# Tuning a minibinder against a DUF7053 protein

The target was a DUF7053 domain-containing protein from the fungal family Strophariaceae, and the binder was a helical miniprotein of 66 residues.

Target sequence: MWPFFLTREVTITKRLATSKEEVLAVLRPDTVLRTNPILTSVVPDVADDAAGPAGEARWYTIVEKVPLVGRLDTSTSFRCQWTDVADGVDMEVFAGAGTRLTTRLRVTPVDGGEVEYSDHVTFQGLFLLMPFIVSRAERSHGILRDIVAEKSMKSSDT

Starting binder sequence: DEKEEMEASKAFFKAAAQRALRKLEKREADGDVEDPEKNRMRQEFLKRMLDIIDNDDEEFERIFLN

Modelled complex:
């Protein structure tokens, strides 16, 4: 672009010794967003999860703790659209200063009763913020992947 | 409060801008600049942003906080 806004893409995959059904059962906001310690608030736009069937977009307002220079933390707020799809989840994040993240989480069965869990993120934002945006997302998504692995494989332990 | 949040936001953007400026200046000093015009435009943008952060809260809020 024009020298100020950048686009970046990152894909991380992980092989999980469990089934697609077990992973999809864990891929829920209550399981992977509300348990993420760096997300201090996850509030649905529609109270009590009265939303319609799976497959419709759900919106959340999320607050994230962001370390400042020195000893203080600040909080930043952003909107997240969560959509269940056949093989996973789509997320769209809208944050300040023109920052946007597009995430595609996908679960694919592979040989041996395992799955490949794929996490693909497209980042859009100002060049000065891009290292920060990518670093924060990699940390948050890493925590998400750890939660998915832990909860989906414990369930398959029979 | 609102005043503390404004100052925290300014501190964040200032640190990001200063870090980016140092990186661009280092690349220039090291002769590691693939596109000199792009590097120059980015440095000017960062210097303008730092000036806004230091001197113009209304403009900062308009551009960066909406």
């Amino acid at each position: 672009m024009w020298p100020f806004f950048l686009t970046r893409e990152v894909t991380i995959t992980k092989r999980l010794a469990t089934s697609k059904e077990e992973v999809l059962a864990v891929l829920r906001p209550d399981t992977v967003l509300r348990t993420n310690p760096i997300l201090t608030s996850v509030v649905p736009d529609v109270a009590d999860d009265a939303a319609g069937p799976a497959g419709e977009a759900r919106w959340y307002t999320i607050v994230e703790k962001v370390p400042l220079v020195g000893r203080l933390d600040t909080s930043t707020s952003f909107r997240c659209q969560w959509t269940d799809v056949a093989d996973g989840v789509d997320m769209e994040v809208f944050a300040g200063a023109g920052t946007r993240l597009t995430t595609r989480l996908r679960v694919t069965p592979v040989d041996g009763g395992e799955v490949e869990y794929s996490d693909h993120v497209t980042f859009q934002g100002l060049f000065l913020l891009m290292p920060f945006i990518v670093s924060r997302a990699e940390r948050s998504h890493g925590i998400l992947r750890d939660i998915v692995a832990e909860k989906s494989m414990k369930s398959s332990d029979t | 409060d609102e005043k503390e949040e404004m100052e925290a936001s300014k501190a964040f953007f200032k640190a990001a801008a200063q870090r980016a400026l140092r990186k661009l200046e280092k690349r220039e000093a090291d002769g590691d600049v693939e596109d000199p015009e792009k590097n120059r435009m980015r440095q000017e943008f960062l210097k303008r942003m730092l000036d806004i952060i230091d001197n113009d809260d209304e403009e900062f809020e308009r551009i960066f906080l909406n």

The site was largely hydrophobic, comprising a helical patch on the target (F127, L128, L129 and F132), its N-terminal loop around P3 and F4, and the region around A97. The binder's first helix presented F12, F13 and A20 to this surface, and its second presented R42, F45, L46 and M49. All structures and effects described here were computed, and none was confirmed by experiment.

## Design 1: A15V+R42F+M49Y

In the starting binder, A15 had no steady partner, R42 hydrogen-bonded to the backbone of target P3 and leaned on target F127, and M49 rested against target L128. Together the changes were predicted to be strongly deleterious, leaving no reliable binding pose. Phenylalanine cannot supply arginine's hydrogen bond, which may have mattered, although either other change could have contributed.

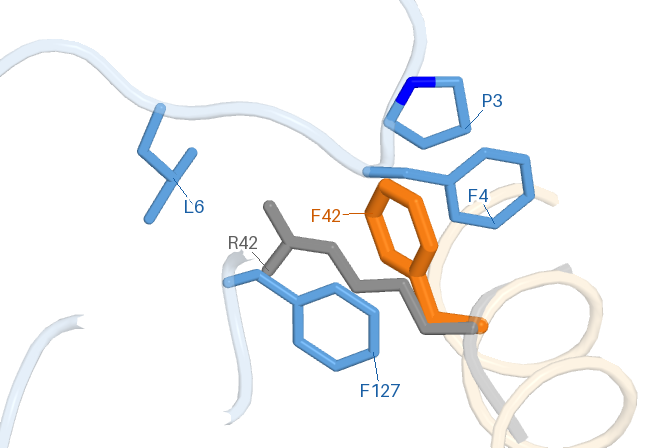
R42F laid onto the earlier pose near target P3, F4 and F127, with the old side chain gray, the new one orange and target residues blue. In every panel, a dashed line is a polar contact in that particular model; only those that persist from model to model count as bonds in the text.

## Design 2: F45Y

The binder's F45, in helix 2, lay against target F4 and F127. Adding a hydroxyl to its ring was expected to reduce affinity. Tyrosine kept both partners, so the contacts alone did not explain the loss. Perhaps the polar group was costly to bury among these nonpolar rings.

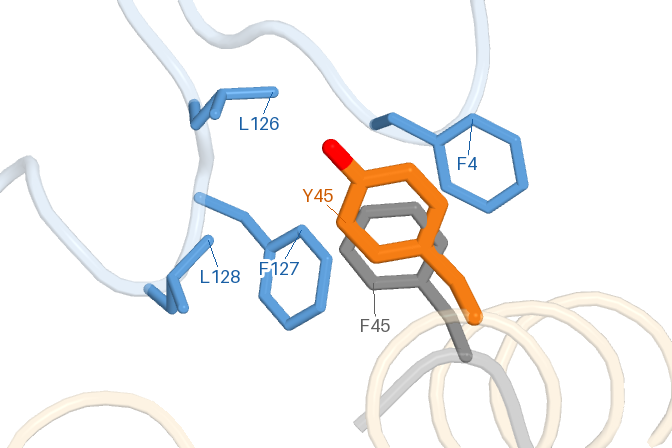
F45Y with target F4, L126, F127 and L128.

## Design 3: A15D

This change put a negative charge on helix 1, where A15 made no lasting contact with the target. It was predicted to be neutral, and the starting binder remained the running best. The aspartate only grazed target V69, suggesting a position at the margin of the interface.

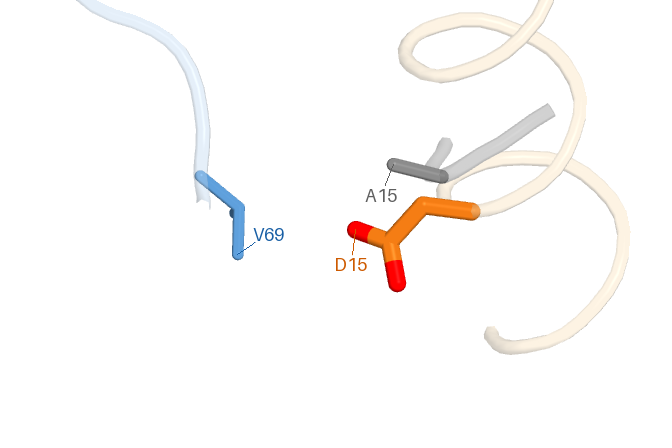
A15D beside target V69.

## Design 4: F13Y+A17V+M49L

In helix 1, F13 touched target A97 and L129, while A17 scarcely reached target L128, a residue also contacted by M49 of helix 2. The predicted effect was positive, and this design became the running best.

Y13 kept only the contact with target L129, and both V17 and L49 sat against target L128. Elsewhere, binder L24 met target F127, and binder I63 formed a backbone-to-backbone hydrogen bond with target A97. Binder F12 lost target L129, and binder A20 lost target L128. Valine plausibly filled space that alanine had left open, but the gain belonged to the three changes as a group.

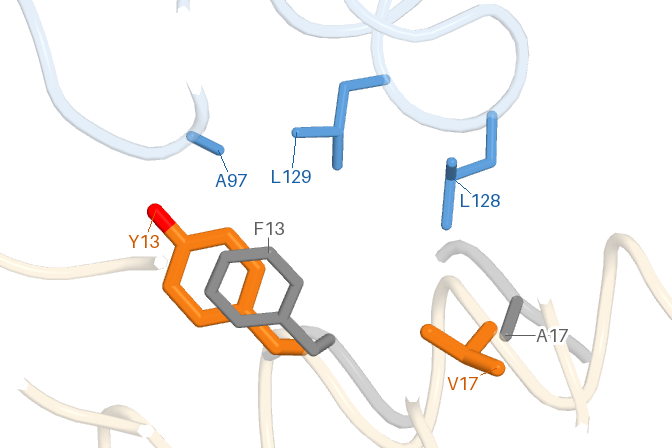
F13Y and A17V with target A97, L128 and L129.

## Design 5: N66V

The binder's last residue, N66, hydrogen-bonded to the backbone of target S77 and G96 and touched target A95. Valine here was expected to enhance affinity, and it joined the previous three changes in the running best. V66 nestled against target S77, F78 and A95. Hydrogen bonds at an exposed chain end compete with water, so covering nonpolar surface may have been worth more than the bonds given up.

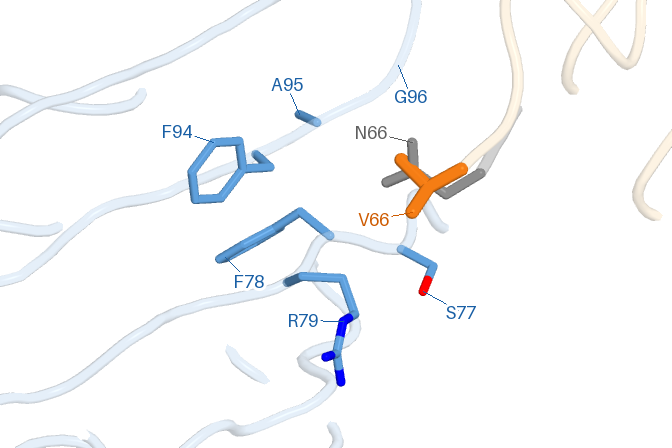
N66V among target S77, F78, A95 and G96.

## Design 6: V17A+K23I+K38I

Binder V17 rested on target L128, K23 had no regular partner, and K38 in helix 2 lay along target W2 and P3. The design scored below the running best. A17 hardly reached target L128, and binder L24 lost target F127, whereas I38 kept lysine's partners and I23 still had none. This pattern pointed to the smaller side chain at position 17, though removing two lysines might also have counted.

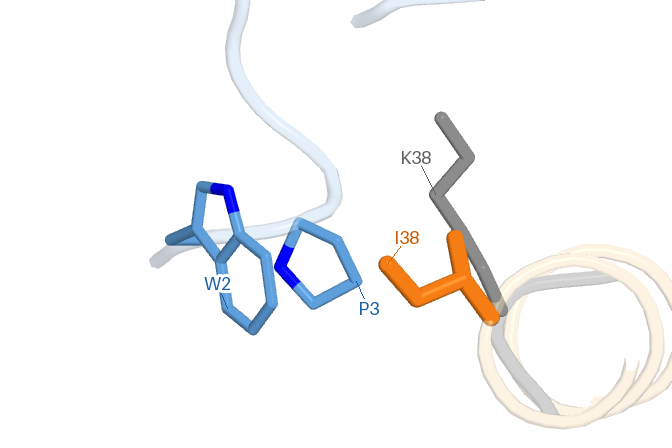
K38I next to target W2 and P3.

## Design 7: R42M+I63V+F64N

In the running best, R42 bonded to the backbone of target P3 and contacted target F4 and F127. In helix 3, I63 and F64 both engaged target A97, through a backbone hydrogen bond and through packing, respectively. The combination was predicted to be very harmful, and the binder could not be placed with confidence. Methionine lacks arginine's hydrogen-bond donors and asparagine lacks phenylalanine's broad nonpolar face, so two regions may have weakened at once.

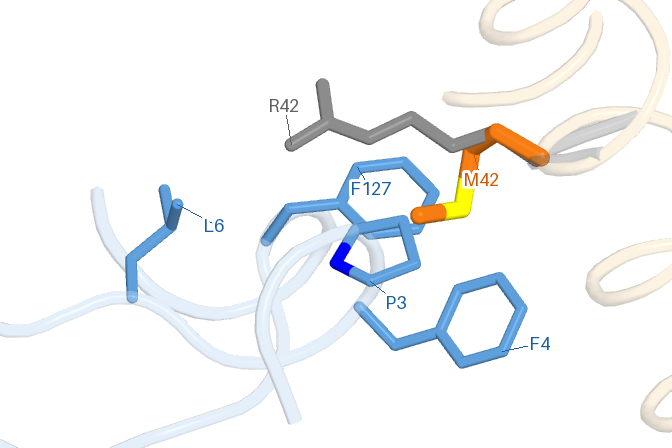
R42M laid onto the earlier pose, with target P3, F4, L6 and F127.

## Design 8: A20P

A20 sat within helix 1 and, in the running best, again touched target L128. Proline had a large negative predicted effect. The binder shifted, with P20 only brushing target L128 and L129, and binder Y13, V17 and L24 losing their contacts on the helical patch. Binder A8 instead formed a backbone hydrogen bond with target S75, while binder A11 and F12 met target T74 and V66. Proline has no amide hydrogen to continue a helix's hydrogen bonding and probably distorted this one.

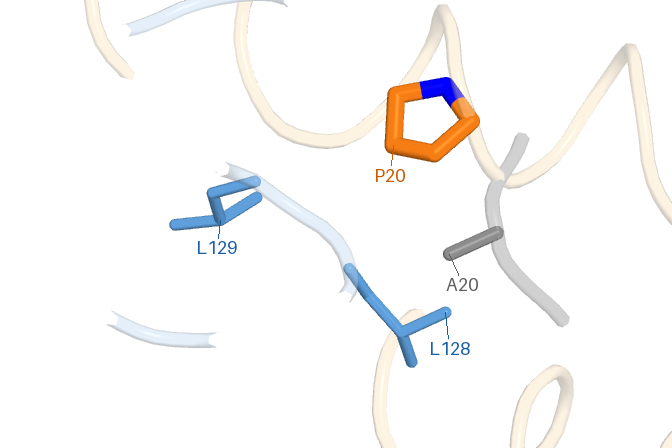
A20P with target L128 and L129.

## Design 9: K38R

Binder K38, which lay against target W2 and P3, was exchanged for another long, positively charged residue. The change was predicted to be harmless but offered no gain and was not kept. Arginine retained only target P3, hinting that the tryptophan contact from this position was dispensable.

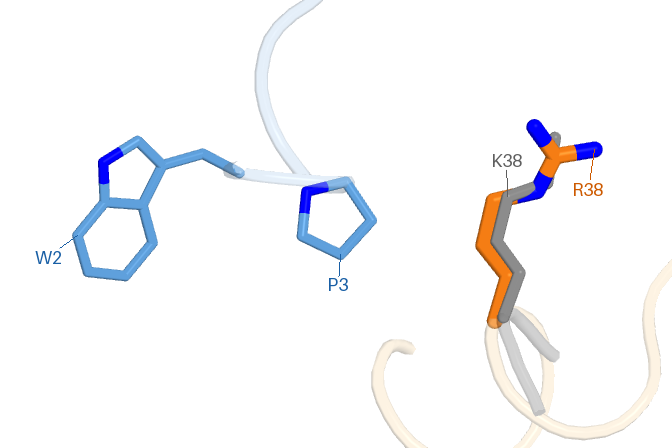
K38R near target W2 and P3.

## Design 10: F12A+R42Y+R48K

Binder F12 touched target F132, R42 engaged target P3, F4 and F127, and R48 had no stable contact. This design scored far below the running best and had no dependable pose. Likely costs were the missing ring at position 12 and the replacement of the hydrogen-bonding arginine at 42, but their shares could not be separated.

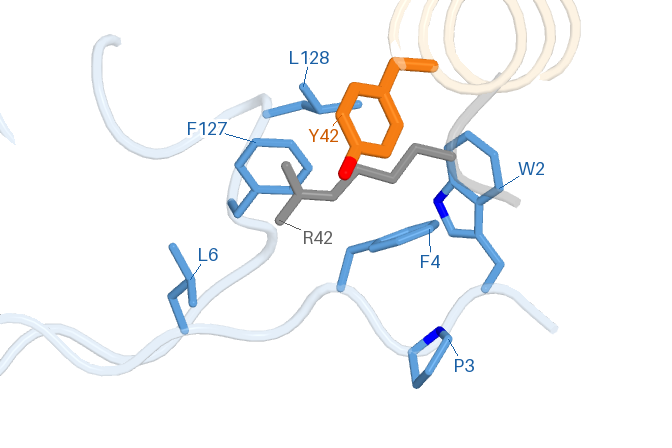
R42Y with target residues including P3, F4 and F127.

## Design 11: I63V+F64N+L65E

Near the binder's C-terminus, I63 and F64 held target A97, and L65 skimmed target G96. The changes were expected to reduce affinity sharply, and no convincing pose emerged. Unlike design 7, this one retained R42, so altering the tail was damaging enough by itself. Polar and charged side chains may have suited the small, nonpolar target residues there poorly.

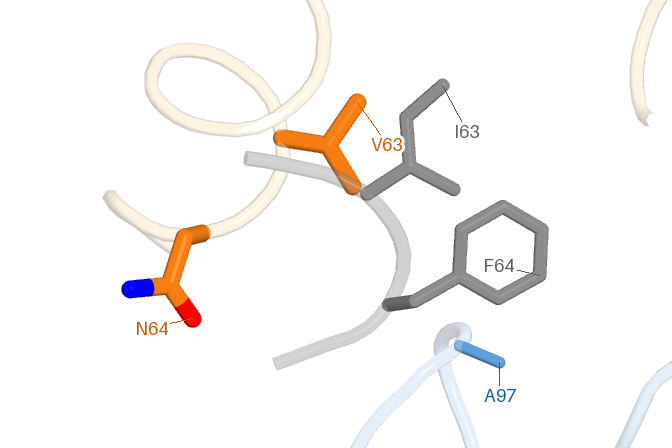
I63V and F64N laid onto the earlier pose beside target A97.

## Design 12: A11M+F45W+F64M

Binder A11 made glancing contact with target L68, F45 sat among target F4, L126 and F127, and F64 covered target A97. The predicted effect was strongly negative, with the binder's placement left uncertain. All three replacements were hydrophobic, so shape seemed the likelier problem. Tryptophan may have been too bulky at position 45, although it was never tested alone.

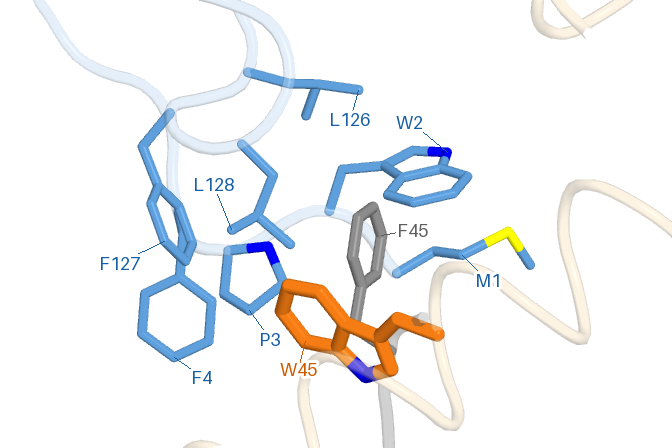
F45W with target residues including F4, L126 and F127.

## Design 13: A8V+D35F+R42E

Binder A8 lightly touched target L68 and T74, and D35, in a binder loop, just reached target W2. R42 made its hydrogen bond to target P3 beside target F4 and F127. The set was predicted to be highly deleterious and gave no trustworthy pose. Glutamate's carboxylate cannot donate a hydrogen bond to a backbone carbonyl, making R42E a plausible but unproven cause.

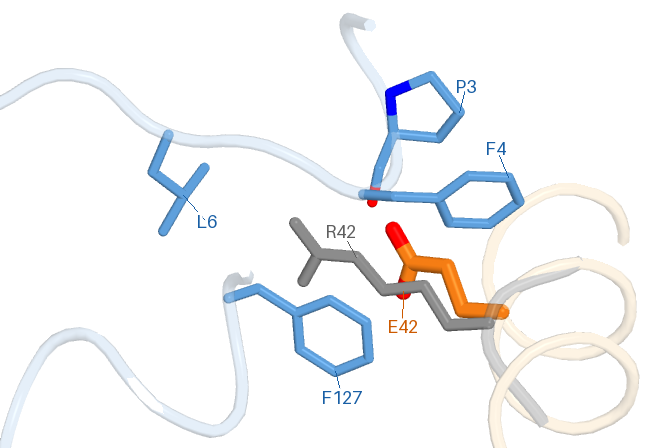
R42E laid onto the earlier pose near target P3, F4, L6 and F127.

## Design 14: M41L

M41, in the binder's second helix, leaned on target P3 and F4. Leucine scored about level with the running best and was not carried forward. It kept both partners and added target W2. Either aliphatic side chain seemed adequate, and an extra contact did not by itself make a better design.

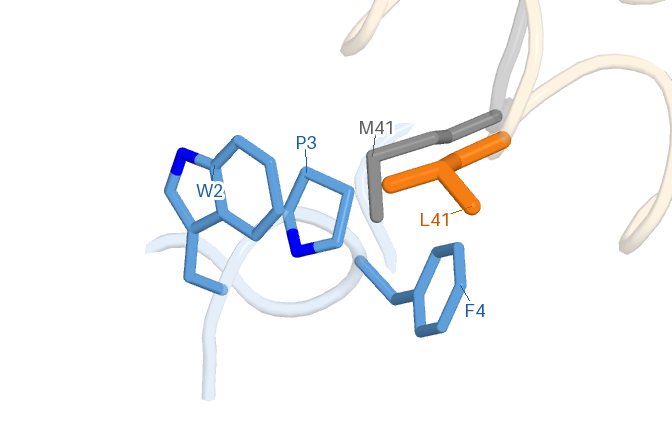
M41L with target W2, P3 and F4.

## Design 15: K38I+R42Y+V66N

Binder K38 contacted target W2 and P3, R42 joined target P3, F4 and F127, and V66 lay against target S77, F78 and A95. The changes were predicted to be severely harmful, and no well-defined pose remained. V66N undid an earlier gain, and R42Y again removed the arginine. Both were stronger suspects than K38I, which had preserved its contacts in design 6.

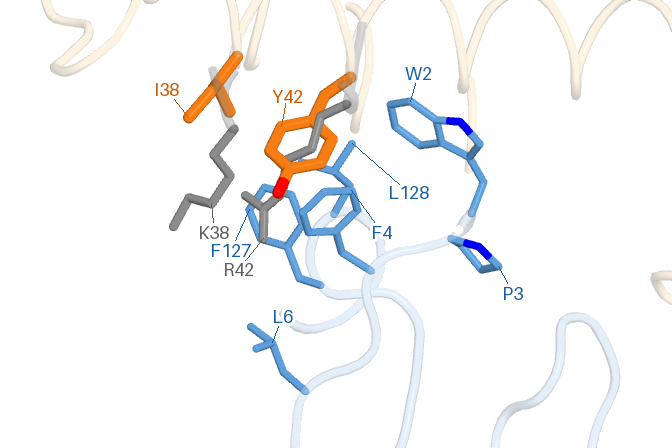
R42Y and K38I with target residues including W2, P3, F4 and F127.

## Design 16: F45I

The ring of binder F45, lodged among target F4, L126 and F127, was replaced by a smaller, branched side chain. This single change was expected to reduce affinity greatly, and the binder no longer had a reliable position. Hydrophobicity alone was apparently insufficient: isoleucine probably lacked the reach and flat face needed between the target's aromatic rings.

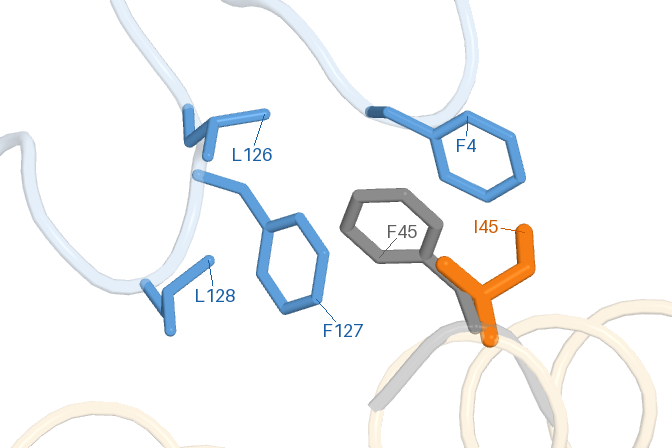
F45I laid onto the earlier pose, with target F4, L126, F127 and L128.

## What the target favored

The overall best was design 5, carrying F13Y+A17V+M49L+N66V. It scored far above the starting binder, and its interface was predicted with confidence.

Final binder sequence: DEKEEMEASKAFYKAAVQRALRKLEKREADGDVEDPEKNRMRQEFLKRLLDIIDNDDEEFERIFLV

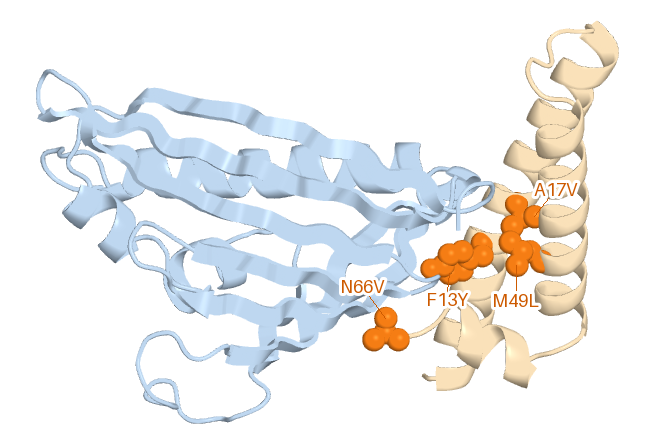
The final complex, with the target pale blue, the binder pale orange and the side chains that differ from the start as orange spheres.

The predictions favored closely fitted hydrophobic cover over the target's helical patch. Binder F12 met target F132, Y13 met target L129, V17 and A20 met target L128, L24 met target F127, and L46 spanned target F127 and L128. Y13, V17 and L49 were supported as a set. At binder position 45, phenylalanine was preferred to both tyrosine and isoleucine in single changes.

They also favored keeping binder R42, with its hydrogen bond to the backbone of target P3. Every design lacking it scored far lower, though each carried other changes too. At the binder's C-terminus, the preference was for a nonpolar tail, with I63 and F64 at target A97 and valine at position 66 against target S77, F78 and A95.

Binder positions 15, 38 and 41 tolerated the single changes tried. The predictions argued against proline at position 20, a polar tail, and replacing F45 or R42.